# Nanobody mutations against the Psychrobacillus type IV secretion protein Rhs

Target, Rhs (possibly a single domain): MNKLKNAIQNNTFNVDELSEIRKEMADLGITKVYDEALIKIDFGKYLRGLMGDPPSAMINPHAHHILFKKGLGQKQQELVREGQEILRRYGVDPIIGVENLVWAPNAVTGQHSLDALKEVVARLRAIEAIDGDFDDIVETLNDLGDIASTR

Starting nanobody (both chains are numbered sequentially): QVQLQESGGGLVQAGDSLRLSCTTSGSTFRILAMGWFRQAPGEEREFGASILVNGSTDYADSVKGRFTISRDNAKNTVYLQMNSLKAEDTAVYYCAASRKYSPRTESDFKYWGQGTQVTVSS

Predicted complex (target, then binder):
């Protein structure tokens, strides 16, 4: 698992290869273990390789998951799981998909609050409820990411 | 739904320069690799140039040193600067986009513009 994690964070695989890897993990019944290992990749290195450097004026930038990659406690984790299922139905990998990643300043507490998570999930639900498309999902993620990146 | 619109095509003389533009609709430009392909009459469509989200570029050998691809994320636009144009550059030029971070083949580009005609006369 560590070798695969390093290969992913070094941008060795394209989106189709990553999707096929996850399908193979599903066939083996280990997608939970796989996703838990992926949460530990160096997302700063990963995002820099794919999207370029963070804004130079941003203080203590980090790669931030717009929909959290993991919840703190049972309430958050249930919402995270629901939001991640929505993203996957729209073809967005919630852990490694750059659609769900943004550079954000690391100086702000509360970036991972339950209220922030509730808003993200509510917006994703709203798009699905009106039978929206991939562009609607990315637009919503852009808006939420802009909020996170300016804190 | 990603929609691509090319502009800037036309009739020019050999040796002239021309700048093509391609604007994306919607919110996805920031995550798209962009490319320019071209198709001369009676020929297969061929790769011209590509630019990744991180700014990395690639060129077909036939256009290296004469063509420059660039992107402006604020305007959701990709450009192709074509210098020292030759008669063999005459083609319909297509803007294309891929959700793959490093597209390797034409089939990796899922979104296509309608094309713009470039004609280079001697």
């Amino acid at each position: 698992m560590n070798k695969l994690k390093n290969a992913i964070q070094n941008n060795t695989f394209n989106v189709d290869e990553l999707s096929e890897i996850r399908k193979e993990m599903a066939d083996l019944g280990i997608t939970k273990v796989y996703d838990e290992a992926l949460i530990k990749i160096d997302f700063g290195k990963y995002l820099r390789g794919l999207m370029g450097d963070p804004p130079s004026a941003m203080i203590n930038p980090h790669a931030h998951h717009i929909l959290f990659k993991k919840g703190l406690g049972q309430k958050q984790q249930e919402l995270v799981r629901e939001g991640q299922e929505i993203l996957r139905r729209y073809g967005v990998d919630p852990i490694i998909g750059v659609e769900n990643l943004v550079w954000a300043p690391n100086a702000v507490t509360g970036q991972h609050s339950l209220d922030a998570l509730k808003e993200v999930v509510a917006r994703l639900r709203a798009i699905e409820a009106i039978d929206g498309d991939f562009d609607d999902i990315v637009e919503t993620l852009n808006d939420l990411g802009d909020i996170a990146s300016t804190r | 739904q990603v929609q691509l619109q090319e502009s800037g095509g036309g009739l020019v003389q050999a040796g002239d320069s021309l700048r093509l533009s391609c604007t994306t609709s919607g919110s996805t430009f920031r995550i798209l690799a962009m490319g320019w392909f071209r198709q001369a009459p009676g020929e297969e469509r061929e790769f011209g140039a590509s630019i990744l989200v991180n700014g990395s570029t690639d060129y077909a050998d036939s256009v290296k040193g004469r063509f420059t691809i660039s992107r402006d994320n604020a305007k959701n636009t990709v450009y192709l600067q074509m210098n020292s144009l030759k008669a063999e550059d005459t083609a319909v030029y297509y803007c294309a986009a891929s959700r793959k971070y490093s597209p390797r083949t034409e089939s990796d580009f899922k979104y296509w513009g309608q094309g713009t005609q470039v004609t280079v006369s001697s």

The structures are computed, so every effect on binding is a prediction rather than a measurement.

## R30L

All told, the R30L design is predicted to bind more weakly than the starting nanobody, which remains the incumbent. In CDR1, Arg30 hydrogen-bonds to target Asn142 and to the loop backbone at target Val98 and Glu99. A leucine side chain cannot donate these bonds, which may explain why the mutant has no reliable modeled placement.

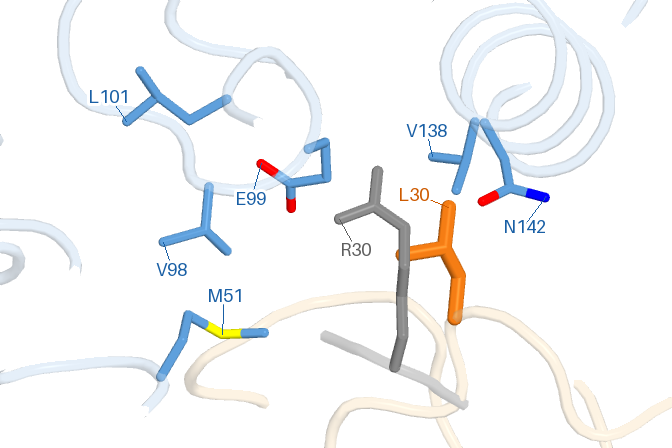
R30L near target Val98, Glu99 and Asn142, with the old side chain gray, the new one orange and target residues blue. Here and below, any dashes link polar atoms that lie close in one sampled model; only those that persist from model to model count as bonds in the text.

## S27F/T28N/R99E

Of the two, the incumbent and S27F/T28N/R99E, the incumbent is by far the better predicted binder. Its Ser27 and Thr28 in CDR1 lie along the target helix spanning Phe134 to Asn142, and its Arg99 in CDR3 rests against target Phe134. The mutant cannot be placed with confidence. Added bulk, a lost threonine methyl group and a negative charge near target Glu99 could each contribute.

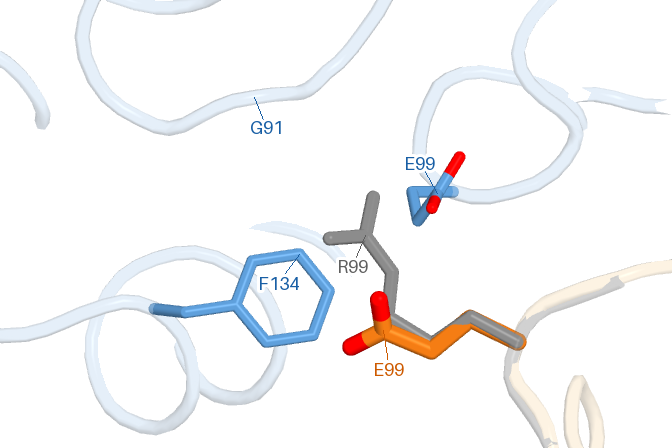
R99E near target Gly91, Glu99 and Phe134, with the mutant overlaid on the earlier pose.

## I31V

Relative to the incumbent, I31V is expected to bind far better, and it is carried forward. This CDR1 side chain touches target Val98, Glu99, Phe134 and Val138 both before and after losing a carbon, so the gain may come from how the surrounding loops settle. Binder Gln1 and Arg99 gain hydrogen bonds to target Asp133 and the Tyr90 backbone, respectively. Binder Tyr101 moves its hydrogen bond from the backbone of target Val98 to that of Gly49.

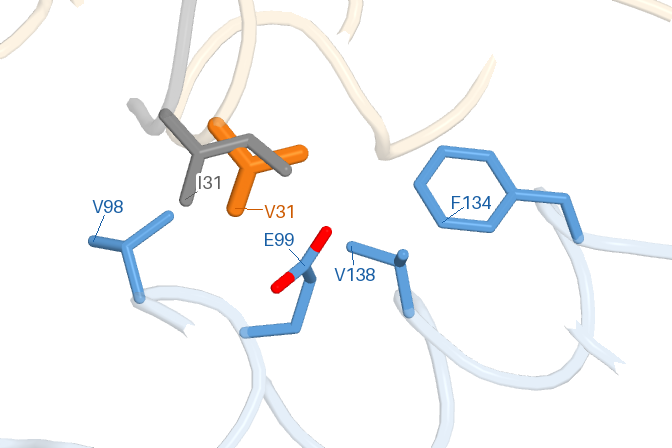
I31V among target Val98, Glu99, Phe134 and Val138.

## S27Y/N54Y/R99G

All told, S27Y/N54Y/R99G binds far more weakly in the prediction and is discarded. In the incumbent, Ser27 sits against the target helix, Asn54 in CDR2 hydrogen-bonds to the target Gly49 backbone, and Arg99 bonds to the backbone of target Tyr90 and Gly91. The mutant's position is uncertain. Large rings may crowd the interface while glycine removes an anchor, but the effects cannot be separated.

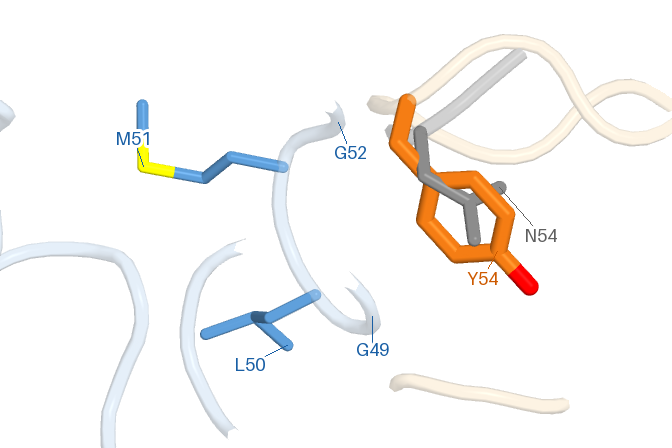
N54Y near target Gly49, Leu50 and Met51, with the mutant overlaid on the earlier pose.

## G26A

Between the incumbent and G26A, the prediction favors the incumbent. Gly26 in CDR1 only grazes target Asp135, and alanine makes no lasting contact. Hydrogen bonds are lost from binder Gln1 to target Asp133, from Ser27 to Asp135 and from Arg99 to Gly91. Glycine may permit a backbone shape that positions its neighbors well.

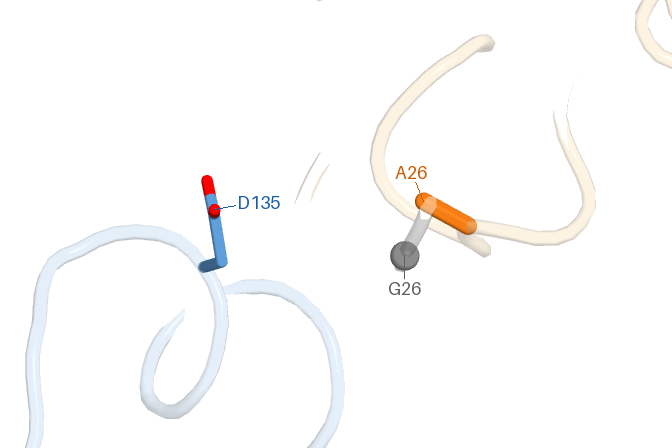
G26A beside target Asp135.

## G26L/T28I/R104K

Relative to the incumbent, G26L/T28I/R104K is predicted to bind worse and is dropped. Leu26 only brushes target Asp135, and Ile28 covers the same target residues as threonine: Phe134, Asp135 and Val138. In CDR3, Lys104 fails to keep the salt bridge that Arg104 makes with target Glu17. The backbone bonds from binder Gln1 and Ser27 to target Asp133 and Asp135 disappear as with G26A, suggesting that replacing the glycine is part of the cost.

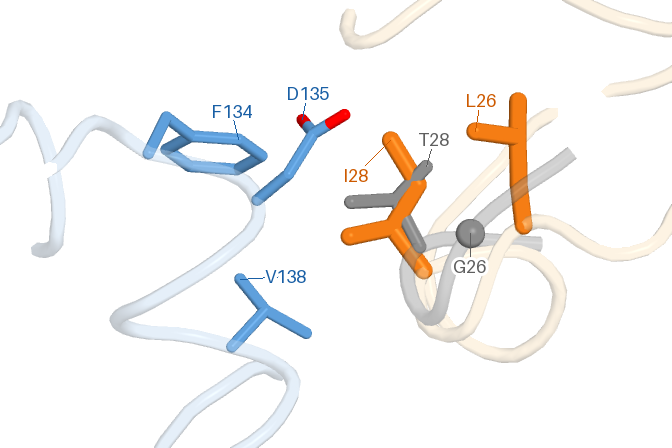
T28I and G26L near target Phe134, Asp135 and Val138.

## V53I/K100I/Y101A

All told, V53I/K100I/Y101A is predicted to bind more strongly and becomes the incumbent. In CDR2, Ile53 presses against target Met51, which the shorter valine only skims. In CDR3, Ile100 has less contact with target Asp16 than lysine does. Ala101 keeps a backbone hydrogen bond to that aspartate but gives up the tyrosine's contacts with target Asn14, Val15, Gly49 and Leu50. A better hydrophobic fit in CDR2 or less bulk in CDR3 could help, but this comparison isolates neither.

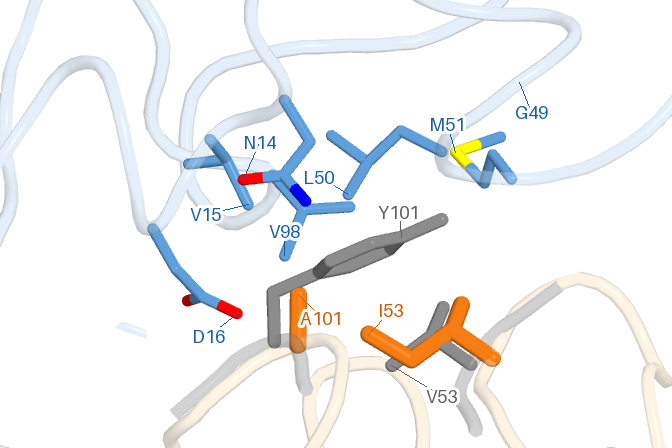
Y101A and V53I near target Val15, Asp16, Leu50 and Met51.

## S27R

Of the incumbent and S27R, the better predicted binder is the incumbent. Arg27 preserves serine's contact with target Glu139 and its backbone hydrogen bond to target Asn142, but loses the one to target Asp135. Although the helix is acidic, no salt bridge forms. A small residue seems to seat this stretch of CDR1 backbone better.

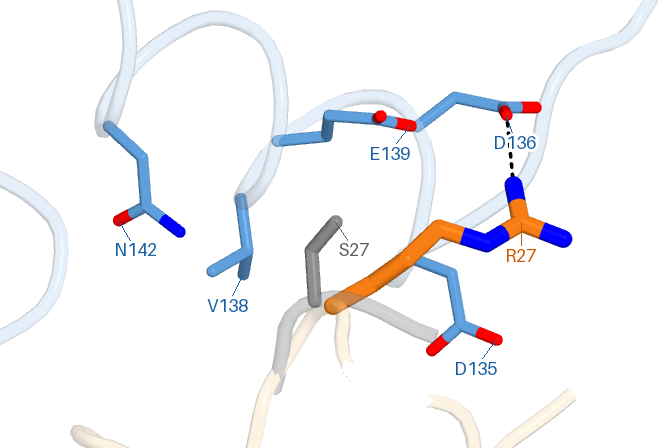
S27R near target Asp135, Glu139 and Asn142.

## S27T/R30K/V31S

Relative to the incumbent, S27T/R30K/V31S is expected to bind far worse and is rejected. No dependable binding arrangement emerges. Within CDR1, threonine adds a branch beside the target helix, and serine removes nonpolar surface facing target Val98 and Glu99. Lysine keeps the charge of Arg30 but lacks the broad guanidinium group that links target Asn142 to the loop. Any of these could matter.

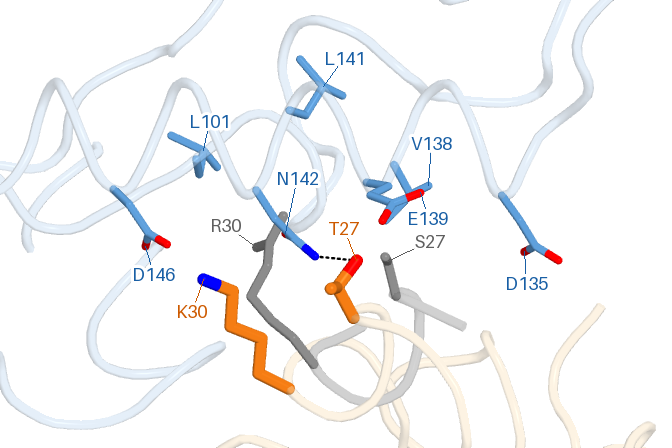
S27T and R30K near target Asp135, Glu139 and Asn142.

## I53E

All told, I53E has far weaker predicted binding and is set aside. Binder Ile53 lies against target Met51, whereas the glutamate mutant has no trustworthy placement. Putting a carboxylate against methionine probably sacrifices hydrophobic contact and strips water from a charge without compensation.

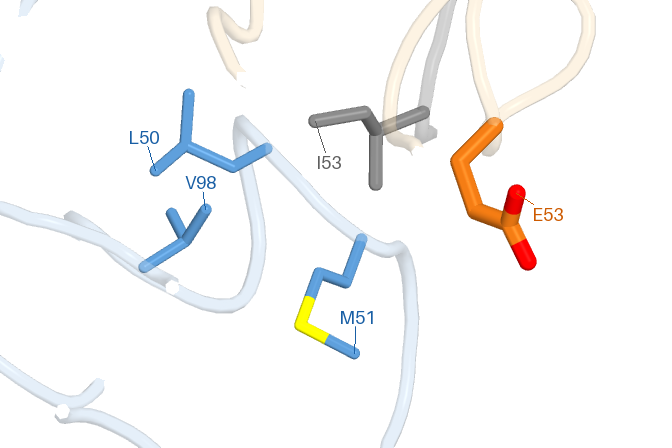
I53E near target Leu50, Met51 and Val98.

## R30G

Of the incumbent and R30G, the incumbent is predicted to bind far better. Glycine makes no persistent contact, so the hydrogen bonds from binder Arg30 to target Val98, Glu99 and Asn142 vanish. Together with R30L, this suggests that the position depends on a long hydrogen-bond donor.

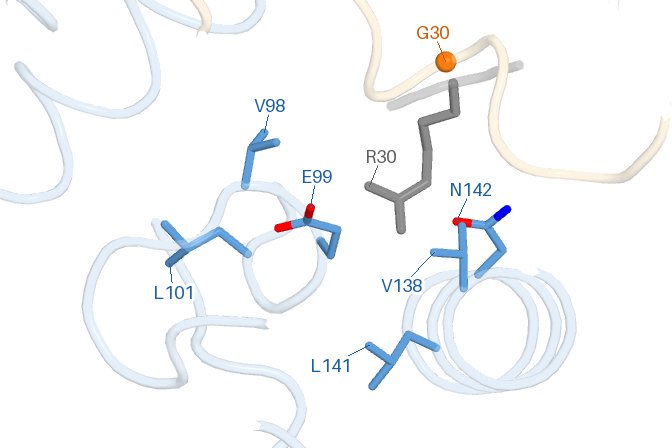
R30G near target Val98, Glu99 and Asn142.

## L32Y

Relative to the incumbent, L32Y is expected to bind better, and it is retained. Leu32 in CDR1 has no consistent target contact, and tyrosine only just reaches target Phe134. Elsewhere, binder Arg30 now lies closely against target Glu99 and Asn142, and binder Ile53 gains contact with target Val98. The ring may therefore act mainly by supporting neighboring residues.

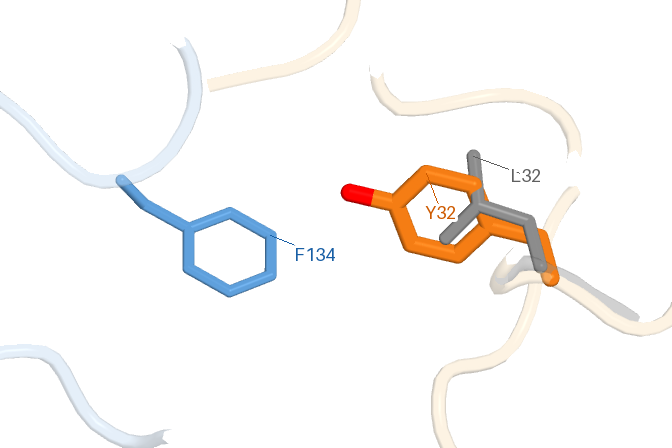
L32Y beside target Phe134.

## G26R/R30F/R99L

All told, G26R/R30F/R99L is predicted to bind far more weakly and is not kept. Binder Arg26 gains salt bridges to target Asp136 and Glu139, but neighboring Ser27 loses its hold on the helix. Binder Phe30 touches target Val138 and Asn142 without arginine's hydrogen bonds. Binder Leu99 still meets target Phe134 but forfeits a hydrogen bond to target Gly91 and a salt bridge to target Glu99. The new charge pairs apparently do not repay these losses.

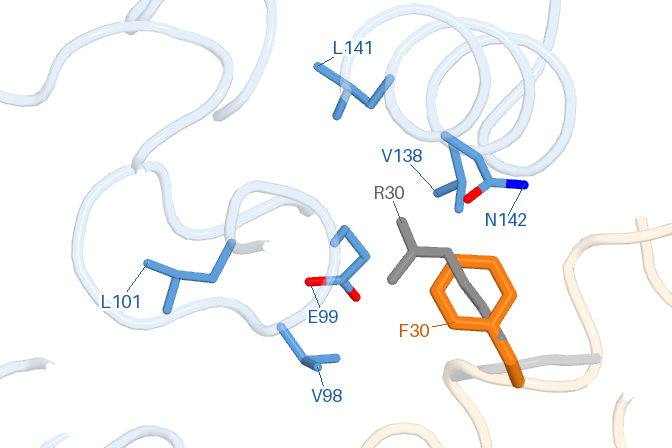
R30F near target Val98, Glu99, Val138 and Asn142.

## I53V/I100Y/A101Y

Between the incumbent and I53V/I100Y/A101Y, the prediction strongly favors the incumbent. Binder Val53 keeps contact with target Met51 but loses Val98. In CDR3, Tyr100 leans on target Asp16, while Tyr101 reaches target Val15, Leu50 and the Gly49 backbone. Meanwhile, binder Asn54 loses its backbone hydrogen bond to target Leu50, and binder Arg30 fits less closely against target Glu99. The added rings may gain contact at the expense of the other loops.

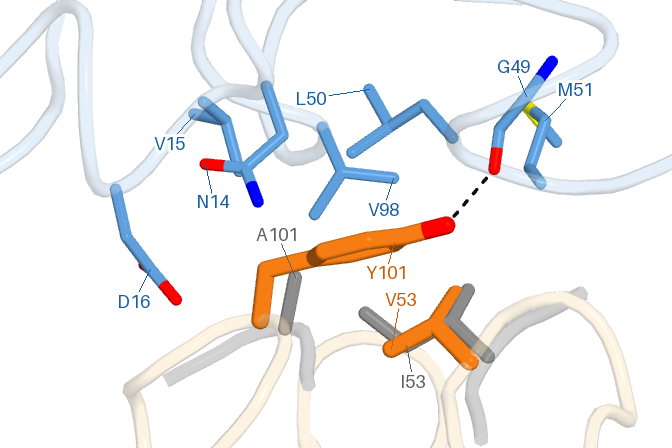
A101Y and I53V near target Val15, Asp16, Leu50, Met51 and Val98.

## Y32W

Relative to the incumbent, Y32W is predicted to bind far worse, so tyrosine stays. Tryptophan engages target Phe134 more fully, but the nanobody shifts. Binder Ser27 loses its hydrogen bond to target Asp135, Thr28 loses contact with target Phe134, and Arg30 loosens against target Glu99. The larger ring appears to displace the rest of CDR1.

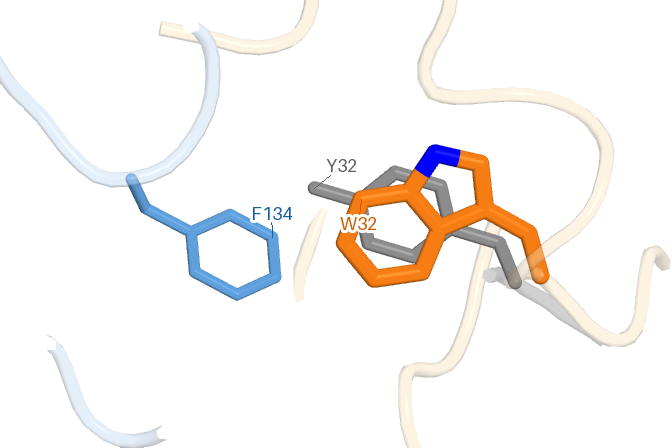
Y32W beside target Phe134.

## R30Y

All told, R30Y is expected to bind far more weakly and is discarded. Its placement on the target is unresolved. Tyrosine can donate a hydrogen bond, but a hydroxyl on a rigid ring probably cannot span target Val98, Glu99 and Asn142 as binder Arg30 does.

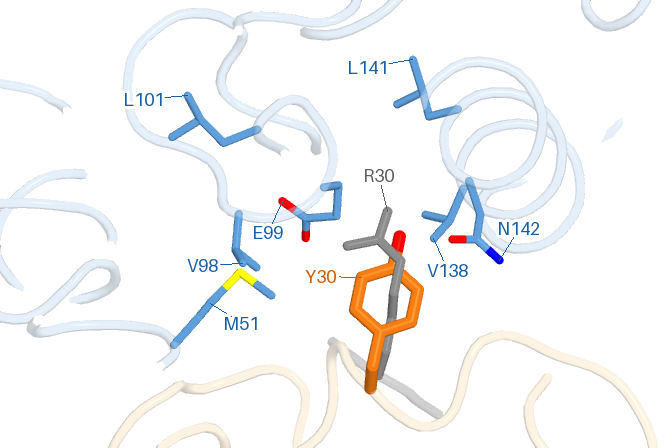
R30Y near target Val98, Glu99 and Asn142.

## A101Y

Of the incumbent and A101Y, the better predicted binder is the incumbent. Binder Tyr101 keeps the backbone bond to target Asp16, touches target Asn14, Val15 and Leu50, and hydrogen-bonds to the backbone of target Gly49 and Leu50. However, binder Ser27 loses target Asp135 and Glu139, and Thr28 loses target Phe134. The ring may tilt CDR1 away from the helix.

This single reversion supports a contribution from Y101A to the earlier gain. Its penalty is smaller than that of I53V/I100Y/A101Y, suggesting a further cost from I53V, I100Y or both.

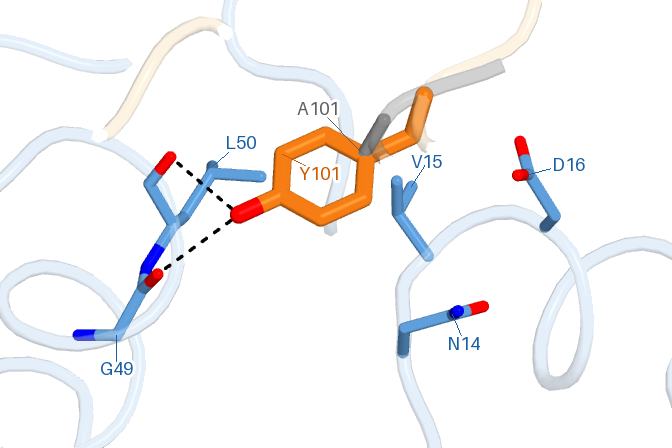
A101Y near target Asn14, Val15, Asp16, Gly49 and Leu50.

## The resulting design

The best design carries I31V/L32Y/V53I/K100I/Y101A. It has a confidently modeled interface and is predicted to bind far better than the starting nanobody.

Final sequence: QVQLQESGGGLVQAGDSLRLSCTTSGSTFRVYAMGWFRQAPGEEREFGASILINGSTDYADSVKGRFTISRDNAKNTVYLQMNSLKAEDTAVYYCAASRIASPRTESDFKYWGQGTQVTVSS

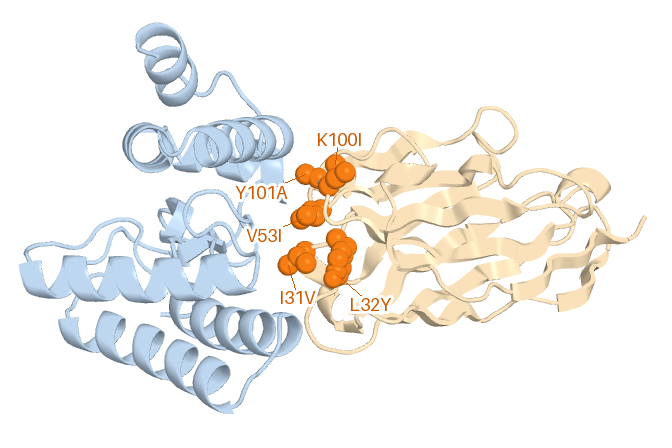
The final complex, with the target pale blue, the binder pale orange and side chains that differ from the start shown as orange spheres.

## What the predictions favor on this target

The predictions favor a CDR1 seated closely against the target helix from Phe134 to Asn142 and the loop at Val98 and Glu99. Binder Gly26 and a small Ser27 suit the backbone hydrogen bonds to the helix, with Thr28 covering its nonpolar face. Position 30 calls for arginine to connect helix and loop, and every design replacing it fares worse. Valine is preferred to isoleucine at position 31, and tyrosine to leucine or tryptophan at position 32.

In CDR2, position 53 favors a hydrophobic side chain such as isoleucine against target Met51 and Val98, while Asn54 bonds to the backbone of target Gly49 and Leu50. In CDR3, Arg99 engages target Gly91, Glu99 and Phe134, and the backbones of Ala101 and Ser102 bond to target Asp16. Alanine is preferred to tyrosine at position 101. The evidence for binder Thr28, Asn54, Arg99 and Ile100 is less direct, since none is changed alone.

The predictions argue against a negative charge at binder position 53 and against extra bulk at positions 26, 27 and 101. On this target, new local contacts repeatedly accompany weaker predicted binding when CDR1 loses part of its grip on the helix.